# Side-chain swaps in a minibinder against a Flavobacteriales pRiA4b Orf3-like protein

The binder covered a patch of β-strands bordered by acidic loops on its target, a plasmid pRiA4b Orf3-like domain-containing protein from Flavobacteriales. The target sequence may represent one domain of that protein. All structures and effects on binding described here came from computation, not from experiment.

Target sequence: MEKAFKFRVLIDTAEKQDVFRDIELKNNNSFLDLHNQIQEAFGFDNSEMASFYLSNEDWERGEEIALMDMGAGKQGPSRLMEDTAIHDIVEDQKQKILYVFDFLRMWTFFVEVAEIRDAEKNEEFPKISLSYGEAPDQNSKTAEDLFGTMNAYPDDDDSEKSDFDEPFEEEL

Starting binder, 80 residues: NLLEELIEIARMFFRFFRHKYRFHKAKGEEYEEIRKDAEEESEDADPFEFLEEWYRIQANKFRNKRNLWRRILRALLRLR

This is the structural model for those sequences.
Amino acid sequence: MEKAFKFRVLIDTAEKQDVFRDIELKNNNSFLDLHNQIQEAFGFDNSEMASFYLSNEDWERGEEIALMDMGAGKQGPSRLMEDTAIHDIVEDQKQKILYVFDFLRMWTFFVEVAEIRDAEKNEEFPKISLSYGEAPDQNSKTAEDLFGTMNAYPDDDDSEKSDFDEPFEEEL
Amino acid sequence: NLLEELIEIARMFFRFFRHKYRFHKAKGEEYEEIRKDAEEESEDADPFEFLEEWYRIQANKFRNKRNLWRRILRALLRLR
């Protein structure tokens, strides 16, 4: 039986809305297939550069799986999407991966492996099995969305209370 | 003067990360309530459980950054 993988993909909208899609692929599909399905699931036009980054439980960037080799310094990219099968990377449910599209707008997606199961006979892949929320327009991201508003200091008329409600942070 | 400028910068970052922490913490609490309501109604709670956890992780990240800039700000104020 071939394995099927469900990826839950949450797009970062700079705190505007909560949007995610579930995308299902087979074990021998590539990260290029996942890239294409993310683009389709969010209605993006697949016109820009992209990379995946393997991640940890805190969503920190790790090893890159790039759409293309942008130039081979002495330490060229470790992996390309078209050459990397899902089963070479994904081992467990809850595994976390980052996806970044459009290096000028920096659309960031949080990818979690939601399910690993046996594929049914003659089941068709890839597929989008869940859509939560309305996807943003890919051209709608602004400099303010990237850097936040820096036009004024945040107002904090109750900051005194918040500062004193928490003890010293030993749980960090 | 340079010290006053550093104090202003640290105060700005502290207030920024405190806002981010408060926002993400509130969103996590919102989805916690929605998840509990869905469970009580025997509805699919999985989307809300996912969002609840995601916001909790983000809130913890911003809390750590807020605490860092609070320490920096307090240290600079002692030099004044």
């Amino acid at each position: 039986m071939e394995k099927a993988f469900k990826f839950r993909v949450l797009i970062d909208t700079a705190e505007k809305q909560d949007v995610f899609r579930d995308i299902e692929l087979k074990n021998n599909n590539s990260f290029l297939d996942l890239h294409n399905q993310i683009q389709e699931a969010f209605g993006f036009d697949n016109s820009e550069m992209a990379s995946f980054y393997l991640s940890n439980e805190d969503w920190e960037r790790g090893e890159e799986i790039a759409l293309m080799d942008m130039g081979a310094g002495k330490q060229g990219p470790s992996r390309l999407m078209e050459d990397t099968a899902i089963h070479d990377i994904v081992e467990d449910q809850k595994q976390k991966i980052l996806y970044v599209f459009d290096f000028l707008r920096m659309w960031t997606f949080f990818v979690e492996v939601a399910e690993i199961r046996d594929a049914e006979k003659n089941e068709e892949f890839p597929k989008i099995s869940l859509s939560y929320g309305e996807a943003p327009d890919q051209n709608s991201k602004t400099a303010e969305d990237l850097f936040g508003t820096m036009n004024a200091y945040p107002d904090d008329d109750d900051s005194e209370k918040s500062d004193f409600d928490e003890p010293f942070e030993e749980e960090l | 003067n340079l010290l006053e400028e550093l104090i202003e910068i640290a105060r700005m970052f502290f207030r920024f990360f405190r806002h981010k922490y408060r926002f993400h913490k509130a969103k996590g609490e919102e989805y916690e309530e929605i998840r509990k309501d869905a469970e009580e109604e025997s509805e699919d709670a999985d989307p809300f459980e996912f969002l609840e956890e995601w916001y909790r992780i983000q809130a913890n990240k911003f809390r750590n950054k807020r605490n860092l800039w609070r320490r920096i700000l307090r240290a600079l104020l002692r030099l004044r």

The binder's second helix lay against target Arg8, Leu10, Phe20, Trp59, Phe110 and Tyr132, while its first helix reached the target's Glu15, Asp18 and acidic tail. Each round altered the working design, meaning the best design so far, and was compared with it.

## Round 1. Y55W

When introduced into the binder, Y55W impaired predicted binding. Tyr55, in the second helix, had packed against target Asp18 and hydrogen-bonded to it. Tryptophan kept both interactions and also reached target Glu15, but the pose shifted and binder Arg63 lost its salt bridge to target Glu169. The larger ring may have fitted only by displacing the binder. Tyr55 was retained.

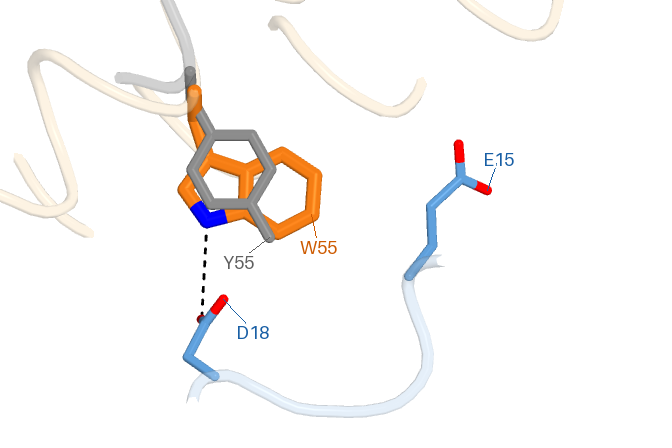
Y55W beside target Glu15 and Asp18, with the old side chain in gray, the new one in orange and target residues in blue. Dashes in these pictures mark polar contacts in a single prediction; the text goes by what most predictions agree on, which may be fewer bonds.

## Round 2. K27R and Y55D

Predicted binding after K27R and Y55D was much weaker, and the variant could not be placed reliably on the target. Lys27, in the first helix, had formed a salt bridge with target Asp18, the partner of Tyr55. Arginine preserved the positive charge, whereas aspartate replaced a hydrogen-bond donor with a like charge near Asp18. Repulsion was a plausible cause, although the swaps were not separated. Both were discarded.

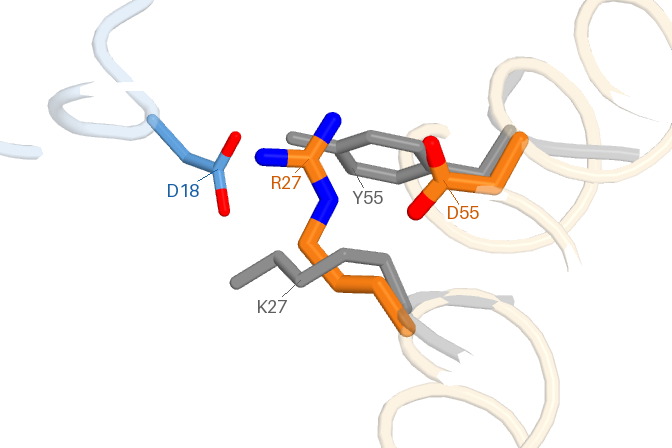
K27R and Y55D near target Asp18, with the variant laid onto the earlier pose.

## Round 3. L51F and R66Q

The variant carrying L51F and R66Q was predicted to bind less avidly than the working design. Leu51, in the second helix, had rested against target Asp18, Phe20 and Tyr132; phenylalanine kept these contacts and added Leu10. Further along that helix, glutamine gave up the salt bridge between Arg66 and target Glu166. Either crowding or the lost charge could have been responsible, and neither swap was kept.

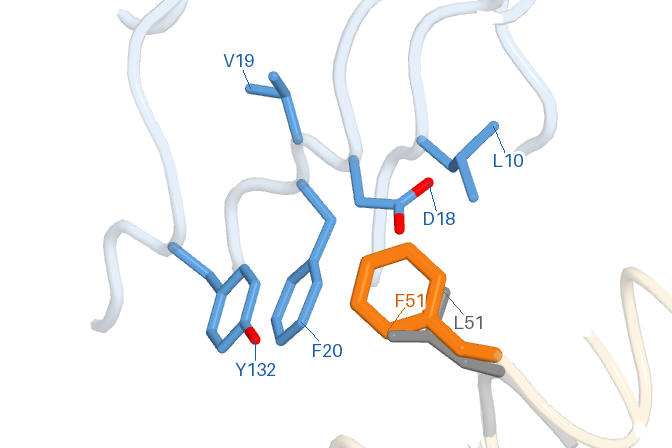
L51F among target Leu10, Asp18, Val19, Phe20 and Tyr132.

## Round 4. F14L

F14L probably made no real difference to predicted affinity. Phe14, in the first helix, had only grazed target Asp163, and leucine packed against it. Binder Ile57 gained contact with target Asp58 and Trp59, while binder Arg22 lost its salt bridge to target Asp156. These changes may have offset one another. The working design was unchanged.

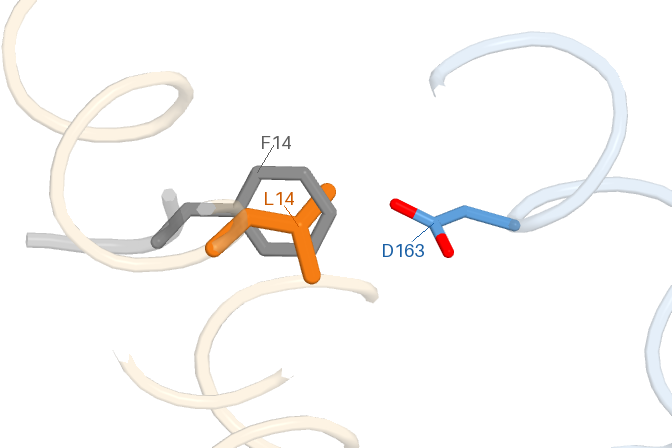
F14L beside target Asp163.

## Round 5. K27L and L51S

Introduced together, K27L and L51S severely impaired predicted binding and left no dependable model of the complex. Leucine could not reproduce the salt bridge from Lys27 to target Asp18. Serine, being small and polar, was a poor substitute for Leu51 against the rings of target Phe20 and Tyr132. Either loss might have sufficed, and the pair was dropped.

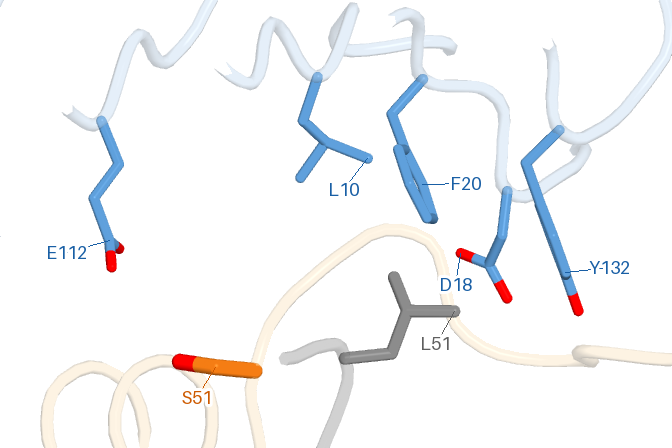
L51S near target Leu10, Asp18, Phe20, Glu112 and Tyr132, with the variant laid onto the earlier pose.

## Round 6. Y31R

Computed binding after Y31R was far weaker, with the binder's position left uncertain. Tyr31, in the first helix, had both packed against target Asp18 and hydrogen-bonded to it. Although arginine offered a complementary charge, the result suggested that the rigid ring and the placement of its hydroxyl mattered more. Tyr31 stayed.

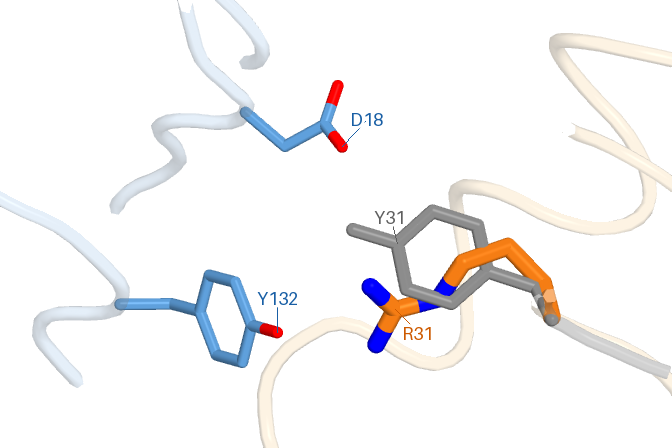
Y31R near target Asp18 and Tyr132, with the variant laid onto the earlier pose.

## Round 7. W54P

The W54P variant was expected to bind far less avidly than the working design, and no convincing binding mode emerged. Trp54 had spanned target Leu10, Trp59 and Phe110. Proline removed that broad nonpolar surface and, lacking a backbone amide hydrogen, may also have distorted the second helix. The swap was rejected.

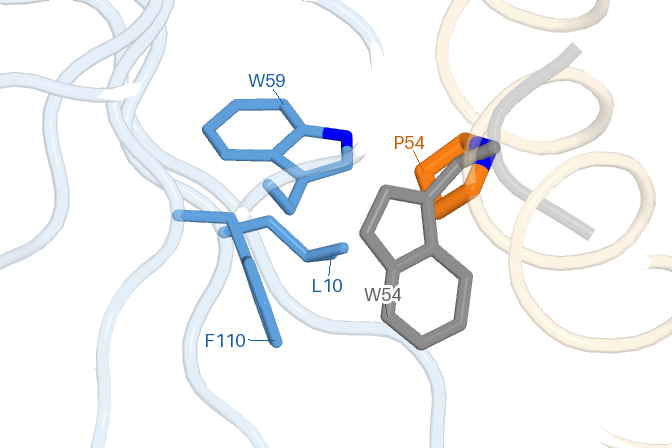
W54P near target Leu10, Trp59 and Phe110, with the variant laid onto the earlier pose.

## Round 8. F16M and N64K

F16M with N64K gave a probable gain in predicted affinity. Neither original residue had made a lasting contact with the target. Met16, in the first helix, now packed against target Met150 and Tyr153, while Lys64, in the second, only brushed target Glu171. Binder Phe50 lost contact with target Leu10. Flexible methionine may have settled against the tail, and lysine may have suited its negative charge, but their contributions were not isolated. Both swaps entered the working design.

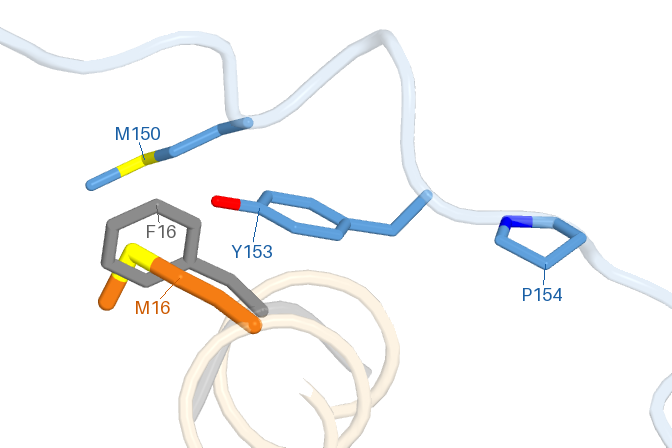
F16M beside target Met150, Tyr153 and Pro154.

## Round 9. F50H and R63Q

In this background, F50H and R63Q sharply impaired predicted binding, and the model found no reliable placement. Phe50, in the second helix, had lain against target Arg8 and Phe20, whereas Arg63 by now made only marginal contact with target Glu171. A smaller, more polar ring at position 50 seemed the likelier cause, though the lost charge could have contributed. Neither swap was carried forward.

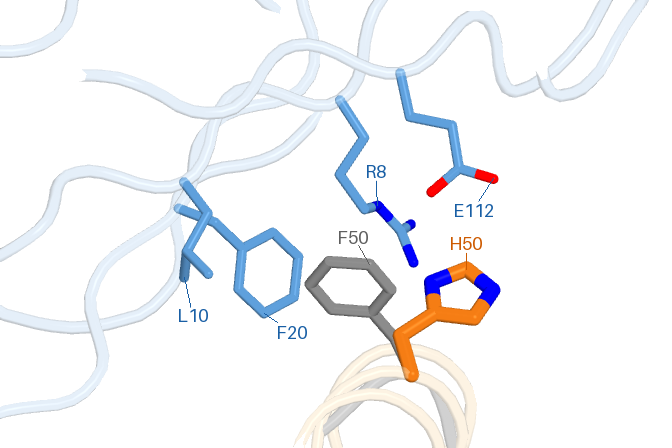
F50H near target Arg8, Leu10, Phe20 and Glu112, with the variant laid onto the earlier pose.

## Round 10. M16W

Predicted binding after M16W was weaker. Tryptophan touched the same target residues as methionine, Met150 and Tyr153, and binder Phe50 even regained target Leu10. The contacts therefore did not explain the decline. A bulky, rigid ring may have adapted less well to this site, and Met16 was kept.

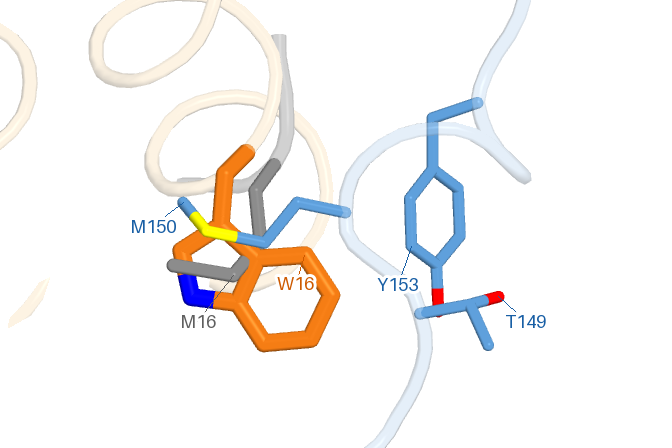
M16W beside target Thr149, Met150 and Tyr153.

## Round 11. R63F and R71A

The variant with R63F and R71A was predicted to bind about as well as the working design. Arg63 had scarcely reached target Glu171, and Arg71, also in the second helix, had packed against target Phe168. Alanine gave up that contact, while the new Phe63 took it over, possibly in compensation. The pair was not adopted.

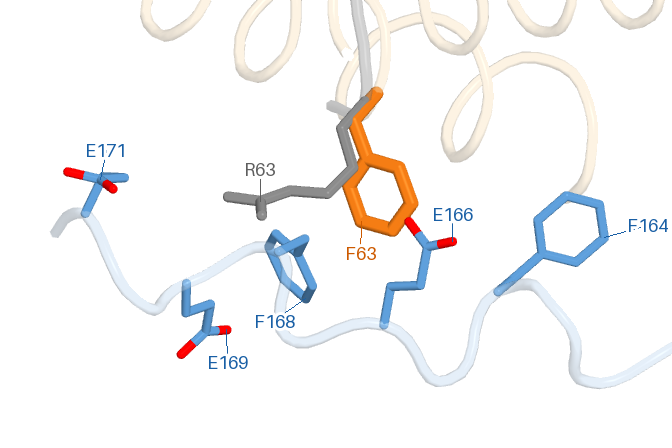
R63F near target Phe164, Glu166, Phe168, Glu169 and Glu171.

## Round 12. Q58M

Q58M probably raised affinity, according to the prediction. Gln58, one helical turn from Trp54, had made no persistent contact, whereas methionine packed against target Phe110. The pose shifted: binder Arg18 gained a hydrogen bond to the backbone of target Pro154, binder His19 gained one to target Glu15, and binder Phe50 returned to target Leu10. Binder Arg22 lost a salt bridge to target Asp163. Replacing a polar amide with a nonpolar chain plausibly extended the hydrophobic patch around Trp54. Met58 joined the working design.

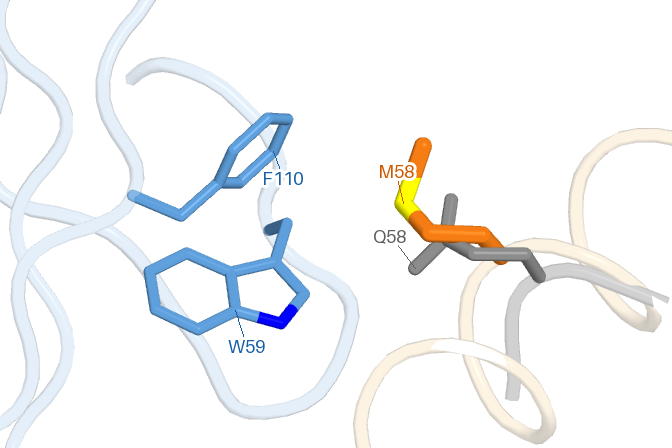
Q58M beside target Trp59 and Phe110.

## Round 13. M12Q

When introduced into the working design, M12Q had no clear effect on predicted binding. Met12, in the first helix, no longer made steady contact with the target. Glutamine packed against target Met150, and binder Arg18 gained a salt bridge to target Asp163. Such contacts with the tail may have been too exposed to add much. Met12 remained.

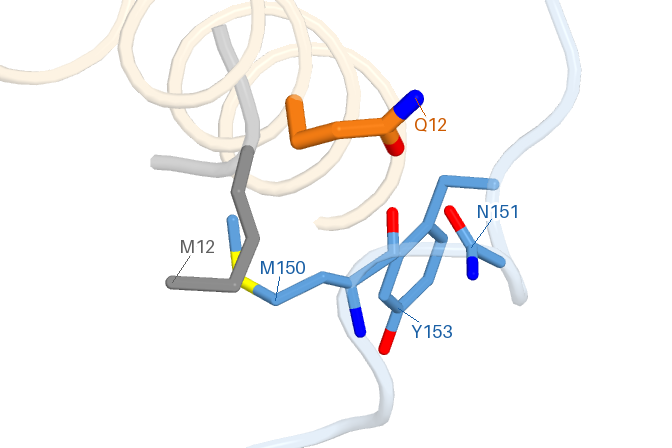
M12Q near target Met150, Asn151 and Tyr153.

## Round 14. F23T and Y55H

Modelled binding after F23T and Y55H was weaker. Threonine, in the first helix, still touched target Glu15, and histidine preserved the packing and hydrogen bond to target Asp18. However, binder Pro47 lost target Tyr132, and the hydrogen bonds gained in round 12 disappeared. New links from binder His24 to target Glu15 and from binder Arg18 to target Asp163 evidently did not compensate. The smaller side chains may have supported the pose less well, but neither could be blamed alone. Both swaps were set aside.

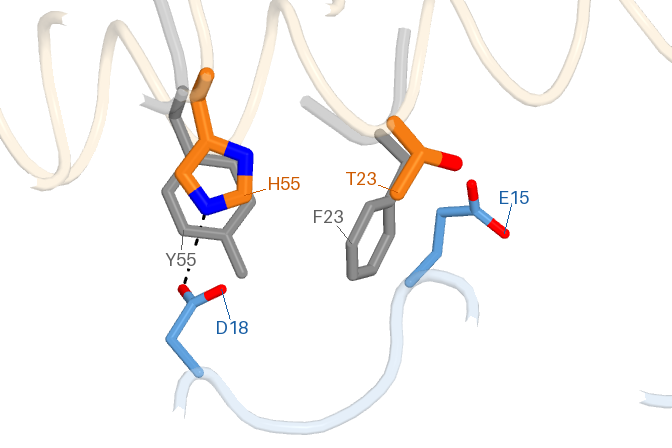
F23T and Y55H beside target Glu15 and Asp18.

## Round 15. R74H

The R74H variant was expected to bind about as well as the working design. Arg74, late in the second helix, had made only glancing contact with target Phe164. Histidine packed against that ring, but this peripheral contact apparently added little. Arg74 was retained.

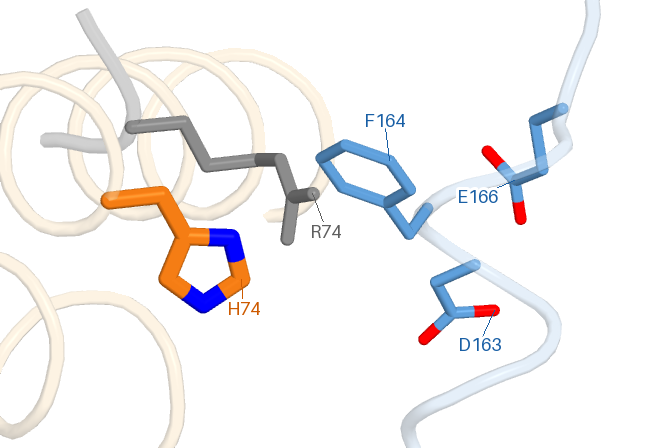
R74H near target Asp163, Phe164 and Glu166.

## The final design and what the predictions favored

The best design overall came from round 12 and carried F16M, N64K and Q58M. Its predicted binding was far stronger than that of the starting binder, and its interface was modelled with confidence.

Final binder: NLLEELIEIARMFFRMFRHKYRFHKAKGEEYEEIRKDAEEESEDADPFEFLEEWYRIMANKFRKKRNLWRRILRALLRLR

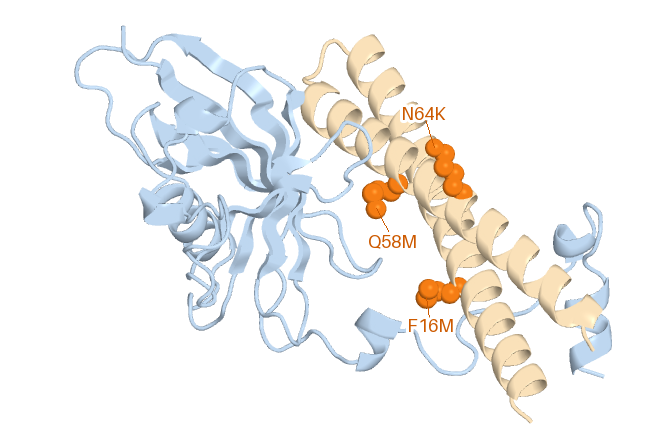
The final complex, with the target in pale blue, the binder in pale orange and side chains differing from the start as orange spheres.

The predictions favored a continuous nonpolar face on the binder's second helix. Pro47, Phe48, Phe50, Leu51 and Trp54 covered target Leu10, Phe20, Trp59, Phe110 and Tyr132, and methionine at position 58 extended the coverage of Phe110. Beside this face, target Asp18 was best served by binder Lys27, Tyr31 and Tyr55, a positive charge accompanied by two hydrogen-bonding rings.

Toward the target's tail, the predictions preferred methionine to tryptophan at binder position 16, against Tyr153. Binder Arg15, Arg22 and Arg70 paired with target Asp155, Asp156 and Asp163, respectively, although these arginines were never varied. Swaps at binder positions 12, 14 and 74 made little predicted difference despite adding contacts.

The predictions argued against proline at position 54, arginine at 31, and tryptophan at 16 or 55. With less certainty, because the swaps came in pairs, they also disfavored polar residues at 50 and 51, loss of the charge at 27, and an acidic side chain facing target Asp18.